Designing a minibinder against amidophosphoribosyltransferase

The target was amidophosphoribosyltransferase from Bacillaceae: MENQKLCKNCIEYISLKLEMPLIINKSIFHYTNEIKEWLNKFKFCGDVQLASIFADDLREYYENSFKNYKIVPIPLSDARLKERGFNQVEVLAQYAGLNLTNCLERIHTEKQSKLNRYERLSREQVFSYCCAEKIDNEPIVLLDDVYTTGKTVQDAATILLQNGATEVHSLTLIRA

The starting minibinder was: NKEKERNDLEIIALADKAIPKLKRYLARLRAMLKKVGGGEDGEEALDYIREGQALLKMLQDSRRMAVEDVARYRAEDAQ

Here is the predicted structure of the unmutated complex.
């Protein structure tokens, strides 16, 4: 018997975690070498047939699971934007004829060198909400390229729920 | 015993706040499972439900043990 009472801090942590948003993720592709190879080729943006194929899959998954949800793309990290020059999922959504709502910005992390303990806690806010479009009382689906631990999606969903979204889920290209 | 009793009374109060929140969270998960259907999304929702049920048991056990310990401390102090 290894059961013992939870400490007060543990119970408080559980209560805070229970206030975090409930998110369901759907990925268009599961990890395979073929899918990774296709996405790498799409990285060059010049292959219309590859873009068309992925765009059809994106539209199908969206219509089957998230019809009438506002689509909010997760902005690329600075590293990914420097590497690729564009957001691949946004391009796919355009090919799919899907309307995007750009209401998230990344908070720059260039202040990492001088972070104290309280500033480290604020690093949990990777995103900020921009007020270009209204999302009040709207269901949201986040769009991103890779789902791993779900942390990126969770961080983004927290901001959107704080700004009026009724529910937030995610649609990603690959589940890693 | 007075410090230990106060600590356990706080555990009871915190658990009493957390248990209903976790039950609501589980109810929302089950409702979402019905909405998103089967397949891999259904399995992910089931994993969250299983984790939440384990947490619920841990909270309930902790509350019960704290109640039992408070009663024991009070009996000891009455000697």
């Amino acid at each position: 018997m290894e059961n013992q009472k939870l400490c007060k801090n543990c119970i408080e942590y559980i209560s805070l975690k229970l206030e975090m948003p409930l998110i369901i993720n759907k990925s268009i592709f599961h990890y395979t070498n073929e899918i990774k190879e296709w996405l790498n080729k799409f990285k060059f943006c010049g292959d219309v047939q590859l873009a068309s194929i992925f765009a059809d899959d994106l539209r199908e998954y969206y219509e089957n699971s998230f019809k009438n949800y506002k689509i909010v793309p997760i902005p690329l990290s600075d590293a990914r934007l420097k590497e690729r020059g564009f957001n691949q999922v946004e391009v796919l959504a355009q090919y799919a004829g899907l309307n995007l709502t750009n209401c998230l910005e990344r908070i720059h992390t260039e202040k990492q060198s001088k972070l104290n303990r309280y500033e480290r806690l604020s690093r949990e806010q990777v995103f900020s909400y921009c007020c270009a479009e209204k999302i009040d009382n709207e269901p949201i689906v986040l769009l991103d390229d890779v789902y791993t631990t779900g942390k990126t999606v969770q961080d983004a969903a927290t901001i959107l729920l704080q700004n009026g979204a009724t529910e937030v889920h995610s649609l990603t290209l690959i589940r890693a | 015993n007075k410090e230990k009793e106060r600590n356990d009374l706080e555990i009871i109060a915190l658990a009493d706040k957390a248990i209903p929140k976790l039950k609501r969270y589980l109810a929302r998960l089950r409702a979402m499972l019905k909405k998103v259907g089967g397949g891999e999304d259904g399995e992910e929702a089931l994993d969250y439900i299983r984790e939440g049920q384990a947490l619920l048991k841990m909270l309930q056990d902790s509350r019960r043990m704290a109640v039992e310990d408070v009663a024991r401390y009070r009996a000891e102090d009455a000697q």

All structures and binding outcomes described here were predicted by computation rather than measured.

The first trial, E44Q, was predicted to be neutral. The binder's Glu44 had formed a salt bridge with target Arg175, whereas glutamine lay against target Ile24 and hydrogen-bonded to the backbone of Asn25. This seemed an even exchange, and the starting design remained the incumbent, the best so far.

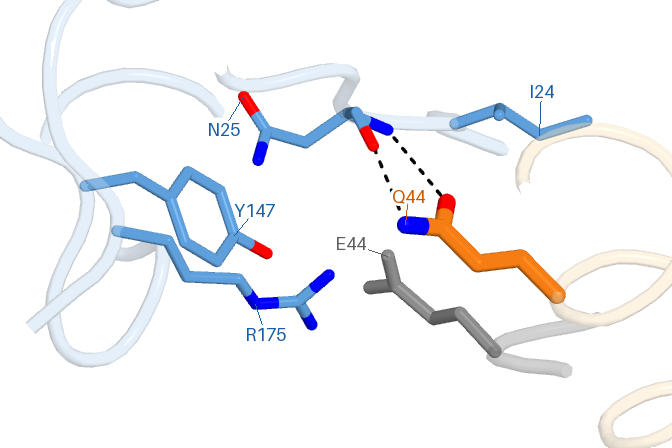
E44Q is shown with the old side chain gray, the new one orange, and target Ile24, Asn25, Tyr147 and Arg175 blue. Each close-up shows one of several predicted models, with close polar atoms joined by dashes; the text follows the consensus of the predictions, so the two can differ.

Next came I11W, M65S and A66G, which together ranked lower. In the incumbent, Met65 rested against target Asn3 and Lys5, while binder Ile11 and Ala66 only grazed the surface. The variant could not be placed reliably, leaving the cause unclear.

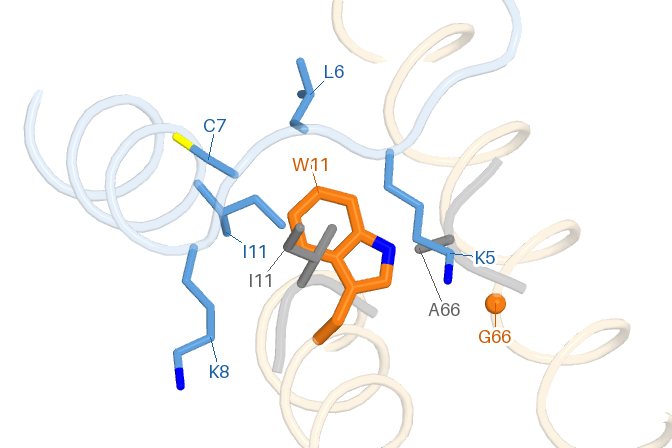
I11W and A66G appear beside target Lys5, Leu6, Lys8 and Ile11.

Pairing A15W with M65D also gave a poorer predicted binder. No dependable pose emerged. Tryptophan may have been too large where Ala15 had skimmed target Ile11, or aspartate may have failed to replace methionine's packing.

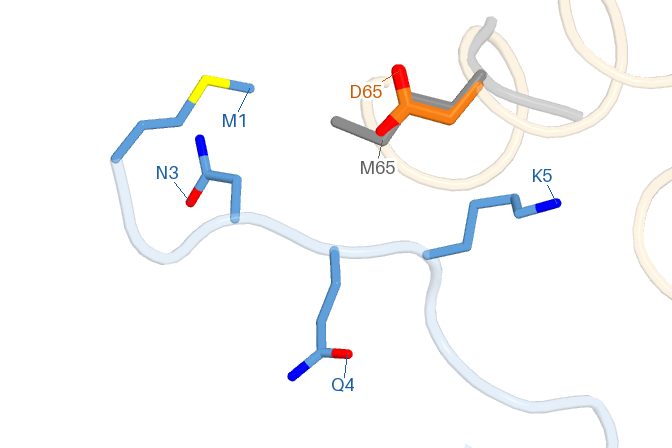
M65D is laid onto the earlier pose, near target Asn3, Gln4 and Lys5.

The single swap I11F was predicted to be deleterious. The binder's isoleucine had lightly brushed target Leu6, Lys8 and Ile11. An aromatic ring perhaps fitted poorly there, although the variant's placement was too uncertain to tell.

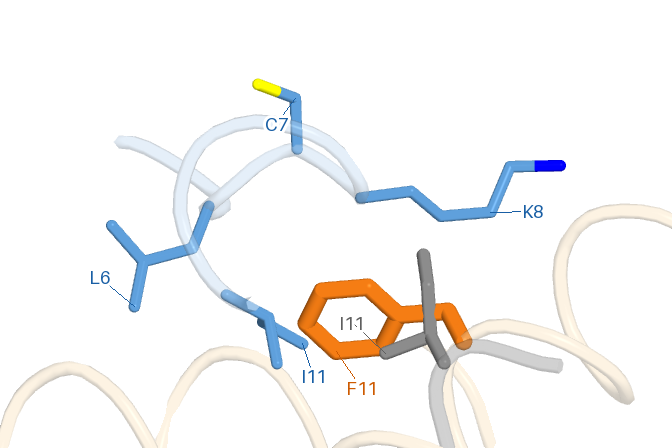
I11F is drawn with target Leu6, Cys7, Lys8 and Ile11.

With L22A, the design ranked higher and became the incumbent. Alanine touched target Leu18, as leucine had. Elsewhere, binder Arg28 reached target Leu22 and binder Glu51 formed a salt bridge with target Lys17, while some packing against target Leu6 and Lys8 disappeared. The smaller side chain may have let the helices settle more favorably around that leucine at position 18 of the target.

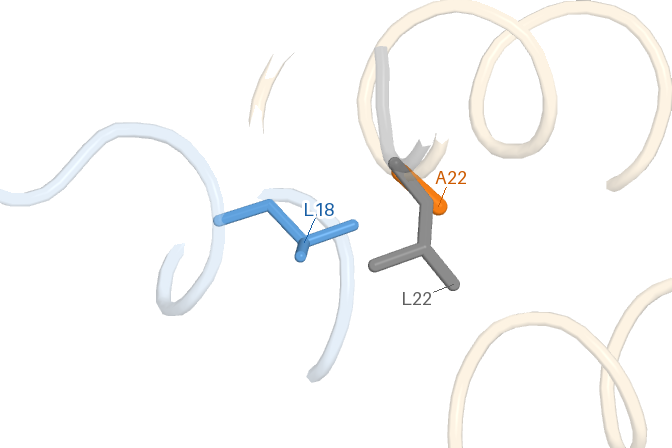
L22A is seen beside target Leu18.

The combination of I11T, A18L and A66F ranked lower. All three new side chains found target partners: Thr11 met Lys8, Leu18 met Ile11 and Ser15, and Phe66 met Lys5 and Leu6. However, binder Asn7 lost its hydrogen bond to target Lys8, and binder Asp8 its salt bridge to target Lys5. Those losses may have outweighed the added contacts.

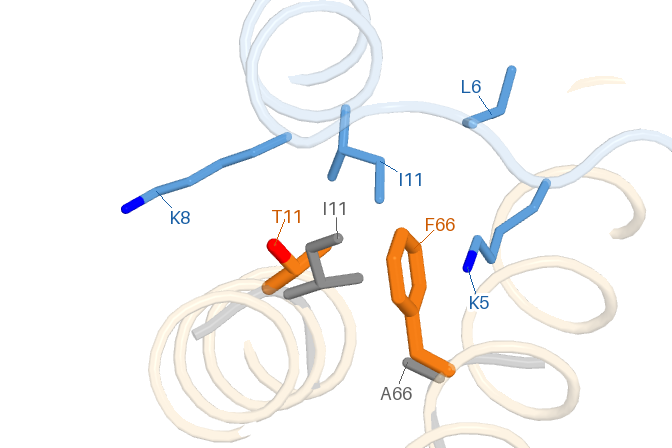
I11T and A66F appear near target Lys5, Leu6, Lys8 and Ile11, with the old binder laid onto the new pose.

A trial of A18H, K35Y and E44Q produced a poorer predicted binder, with no trustworthy pose. The swaps removed the charges that had paired binder Lys35 with target Glu167 and binder Glu44 with target Arg175. That was one possible cost, and fitting histidine into alanine's place was another.

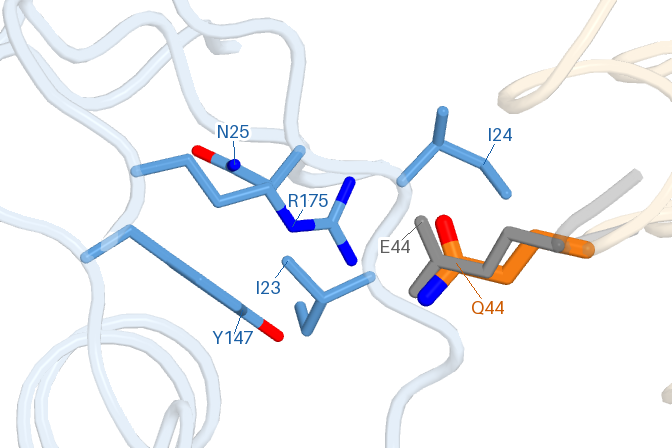
E44Q is shown among target Ile23, Ile24, Asn25, Tyr147 and Arg175.

Together, M32Y and E44Q were predicted to be beneficial, and both were carried forward. Tyr32 kept methionine's contacts with target Leu22 and Ile24. Gln44 exchanged the salt bridge to target Arg175 for contact with Ile24 and the Asn25 backbone, retaining a hydrogen bond to Tyr147. Binder Tyr48 also engaged target Leu22 and the Ile23 backbone. A closer fit along this stretch may have helped, though E44Q alone had earlier been neutral.

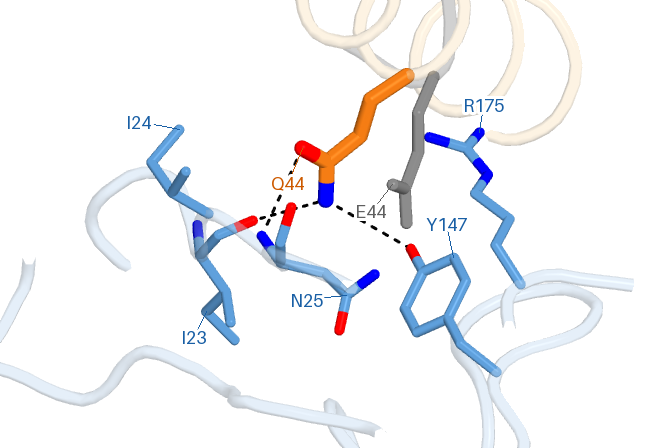
Target Ile23, Ile24, Asn25, Tyr147 and Arg175 accompany E44Q in this close-up.

E40L, D41T and Y48Q left the ranking about level. Leu40 packed against target Ser27, Ile28 and His30, where glutamate had made only glancing contact. Thr41 touched target Lys26 without aspartate's salt bridge, and Gln48 kept the bond to the target's Ile23 backbone but lost tyrosine's packing. Gains and losses may have cancelled, and the incumbent stayed.

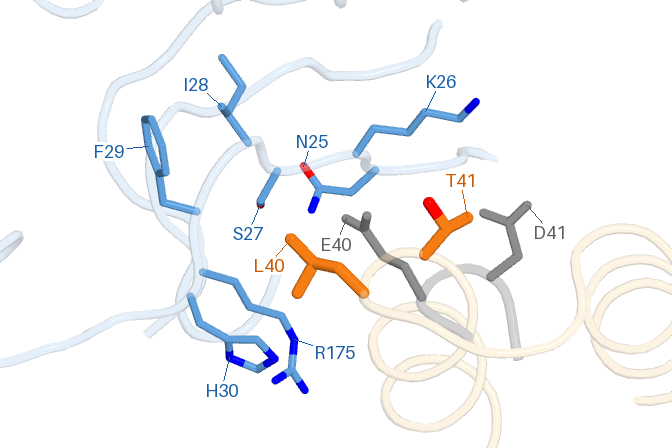
E40L and D41T are drawn with target Lys26, Ser27, Ile28 and His30.

Combining Y25R with Y48Q was likewise predicted to be neutral, and neither was kept. Arg25 preserved contact with target Leu18 and added a hydrogen bond to the Met20 backbone, perhaps offsetting the packing again lost at binder position 48.

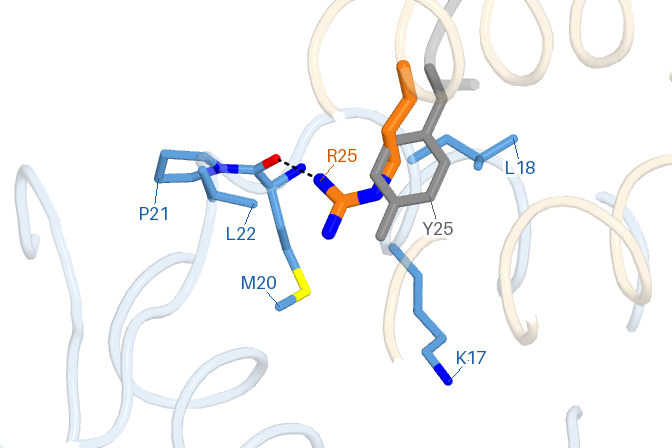
Y25R appears alongside target Leu18, Met20 and Leu22.

The swaps L14F and Y25W ranked far lower. Binder Leu14 had nestled among target Lys8, Ile11 and Glu12, and binder Tyr25 against target Leu18. Enlarging both may have crowded the target helix, but there was no reliable pose to confirm this, and neither swap was tested alone.

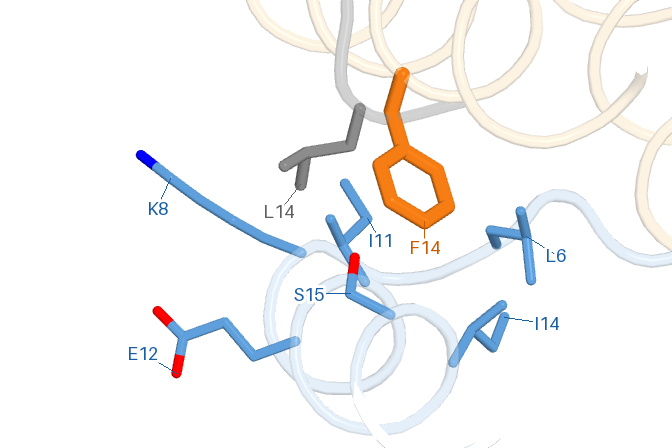
L14F is shown with target Lys8, Ile11, Glu12 and Ser15.

D8N, D41Y and L55F made little difference to the ranking, so the incumbent stood. Asn8 replaced a salt bridge to target Lys5 with a hydrogen bond, and Tyr41 gave up the bridge to target Lys26 to lie against Ile24. Phe55 touched target Ile14, as leucine had. Each position still had a partner, which may explain the tolerance.

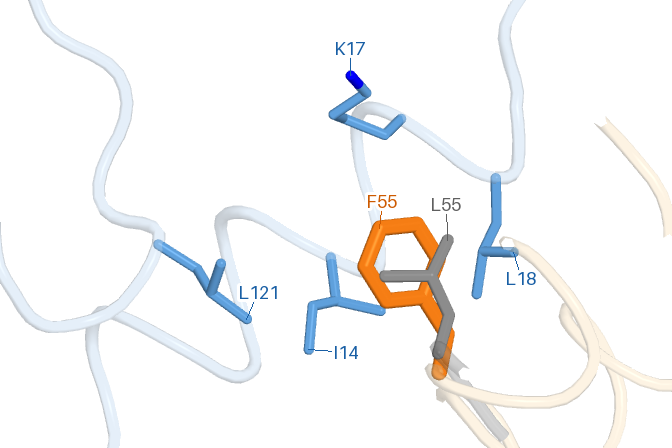
L55F is seen near target Ile14, Lys17, Leu18 and Leu121.

The trial of Y48Q, Q53L and S62T ranked about the same and was set aside. Thr62 reproduced serine's contacts with target Lys5 and Leu6, including the hydrogen bond to the Leu6 backbone, presumably because both carry a hydroxyl. Gln48 largely disengaged, and binder position 53 had no lasting contact before or after.

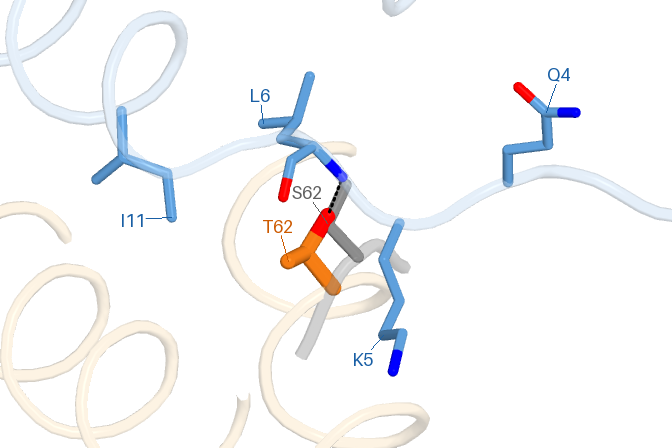
S62T is drawn beside target Gln4, Lys5, Leu6 and Ile11.

I11V with L59D was predicted to be deleterious. Binder Leu59 had covered target Ile11 and Ile14, which aspartate scarcely reached, and Val11 lost isoleucine's packing as well. A charge facing that hydrophobic patch was a plausible cause, though the swaps were not separated.

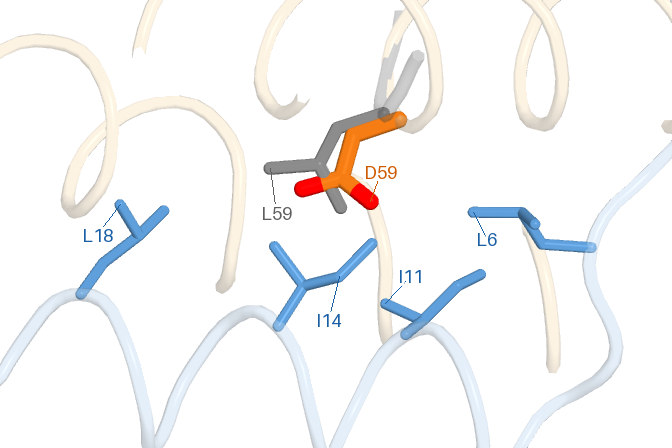
L59D appears with target Leu6, Ile11, Ile14 and Leu18.

For R24V and E43D, the prediction was neutral, and the incumbent remained. Neither binder position held a stable contact with the target, whichever residue it carried.

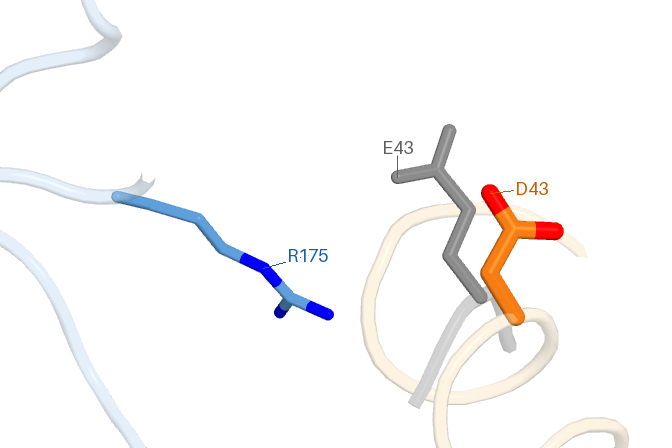
E43D is shown with target Arg175.

Introducing I11E and L59M yielded a poorer predicted binder. Both original side chains had touched target Ile11, and neither replacement did: Glu11 lay against target Lys8, and Met59 kept only target Ile14. Uncovering that hydrophobic residue may have mattered, as may the loss of binder Asp41's salt bridge to target Lys26.

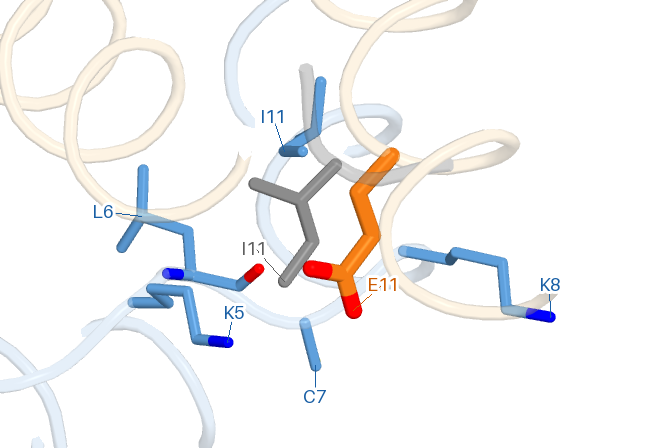
I11E is seen among target Lys5, Leu6, Lys8 and Ile11.

A variant carrying I11V, L14K and E43Y ranked level with the incumbent and did not replace it. Val11 touched target Lys8 and Ile11, while Tyr43 found no steady partner. Lys14 kept leucine's contacts with target Lys8 and Ile11 and formed a salt bridge with Glu12, suggesting that its flexible hydrocarbon stem could stand in for leucine.

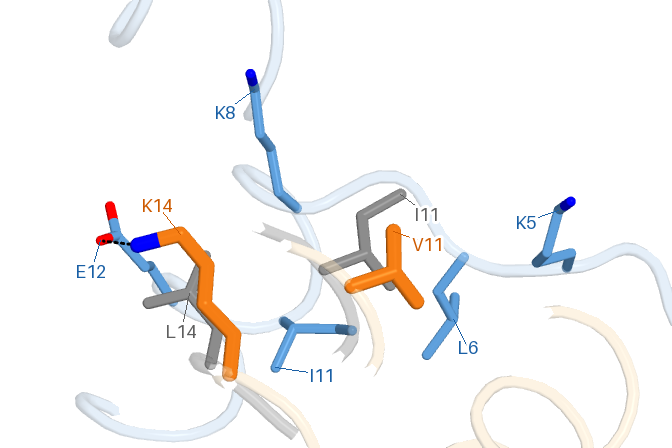
L14K and I11V are drawn near target Lys8, Ile11 and Glu12.

With L29A, Y32M and K57R, the design ranked far higher, and all three were kept. Ala29 nearly withdrew from target Leu22, while binder Tyr25 and Arg28 regained contact with it. The restored Met32 still lay against target Leu22 and Ile24, and binder Lys35 recovered its salt bridge to target Glu167. Arg57, like lysine, made no lasting contact. Shrinking position 29 may have made room for its neighbors, but no swap was isolated.

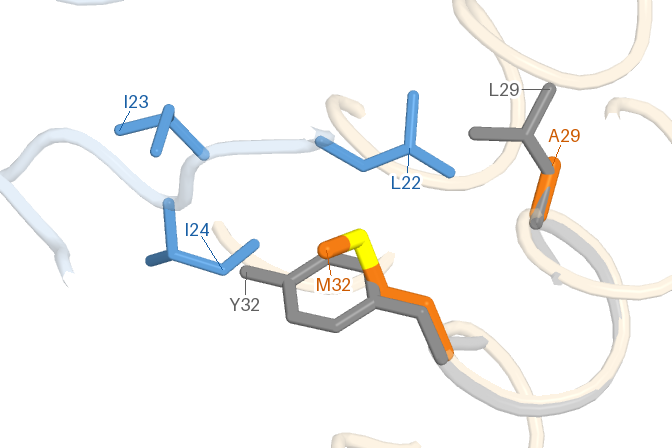
Y32M and L29A appear by target Leu22, Ile23 and Ile24, with the old binder laid onto the new pose.

That variant was the best overall and a far better predicted binder than the start, from which it differed by L22A, L29A, E44Q and K57R: NKEKERNDLEIIALADKAIPKAKRYLARARAMLKKVGGGEDGEQALDYIREGQALLRMLQDSRRMAVEDVARYRAEDAQ

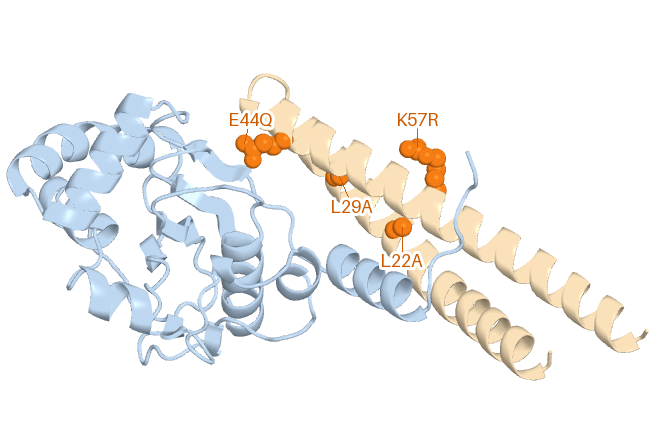
The whole final complex shows the target in pale blue and the binder in pale orange, with side chains changed from the start as orange spheres.

The predictions favored a binder that covered the target's hydrophobic track of Ile11, Ile14, Leu18, Leu22 and Ile24. On the binder, aliphatic Ile11, Leu14, Leu55 and Leu59 met the helical part, while Tyr25, Arg28, Met32 and Tyr48 gathered around target Leu22. Small residues suited the spaces between them: alanine was favored at binder position 22 and, as part of a combination, at 29.

Around that core, the favored design bonded to the target backbone through binder Arg28, Gln44, Tyr48 and Ser62. It also matched charges, pairing binder Asp8 and Asp69 with target Lys5 and, in the same order, Glu10 with Lys8, Lys21 with Glu19, Lys35 with Glu167, Asp41 with Lys26 and Glu51 with Lys17. Several of these polar contacts appeared exchangeable.

The clearest thing the predictions disfavored was an aromatic ring at binder position 11. Combined swaps also argued, less certainly, against extra bulk at 14 and 25, acidic residues at 11 or 59, and short polar replacements for Met65.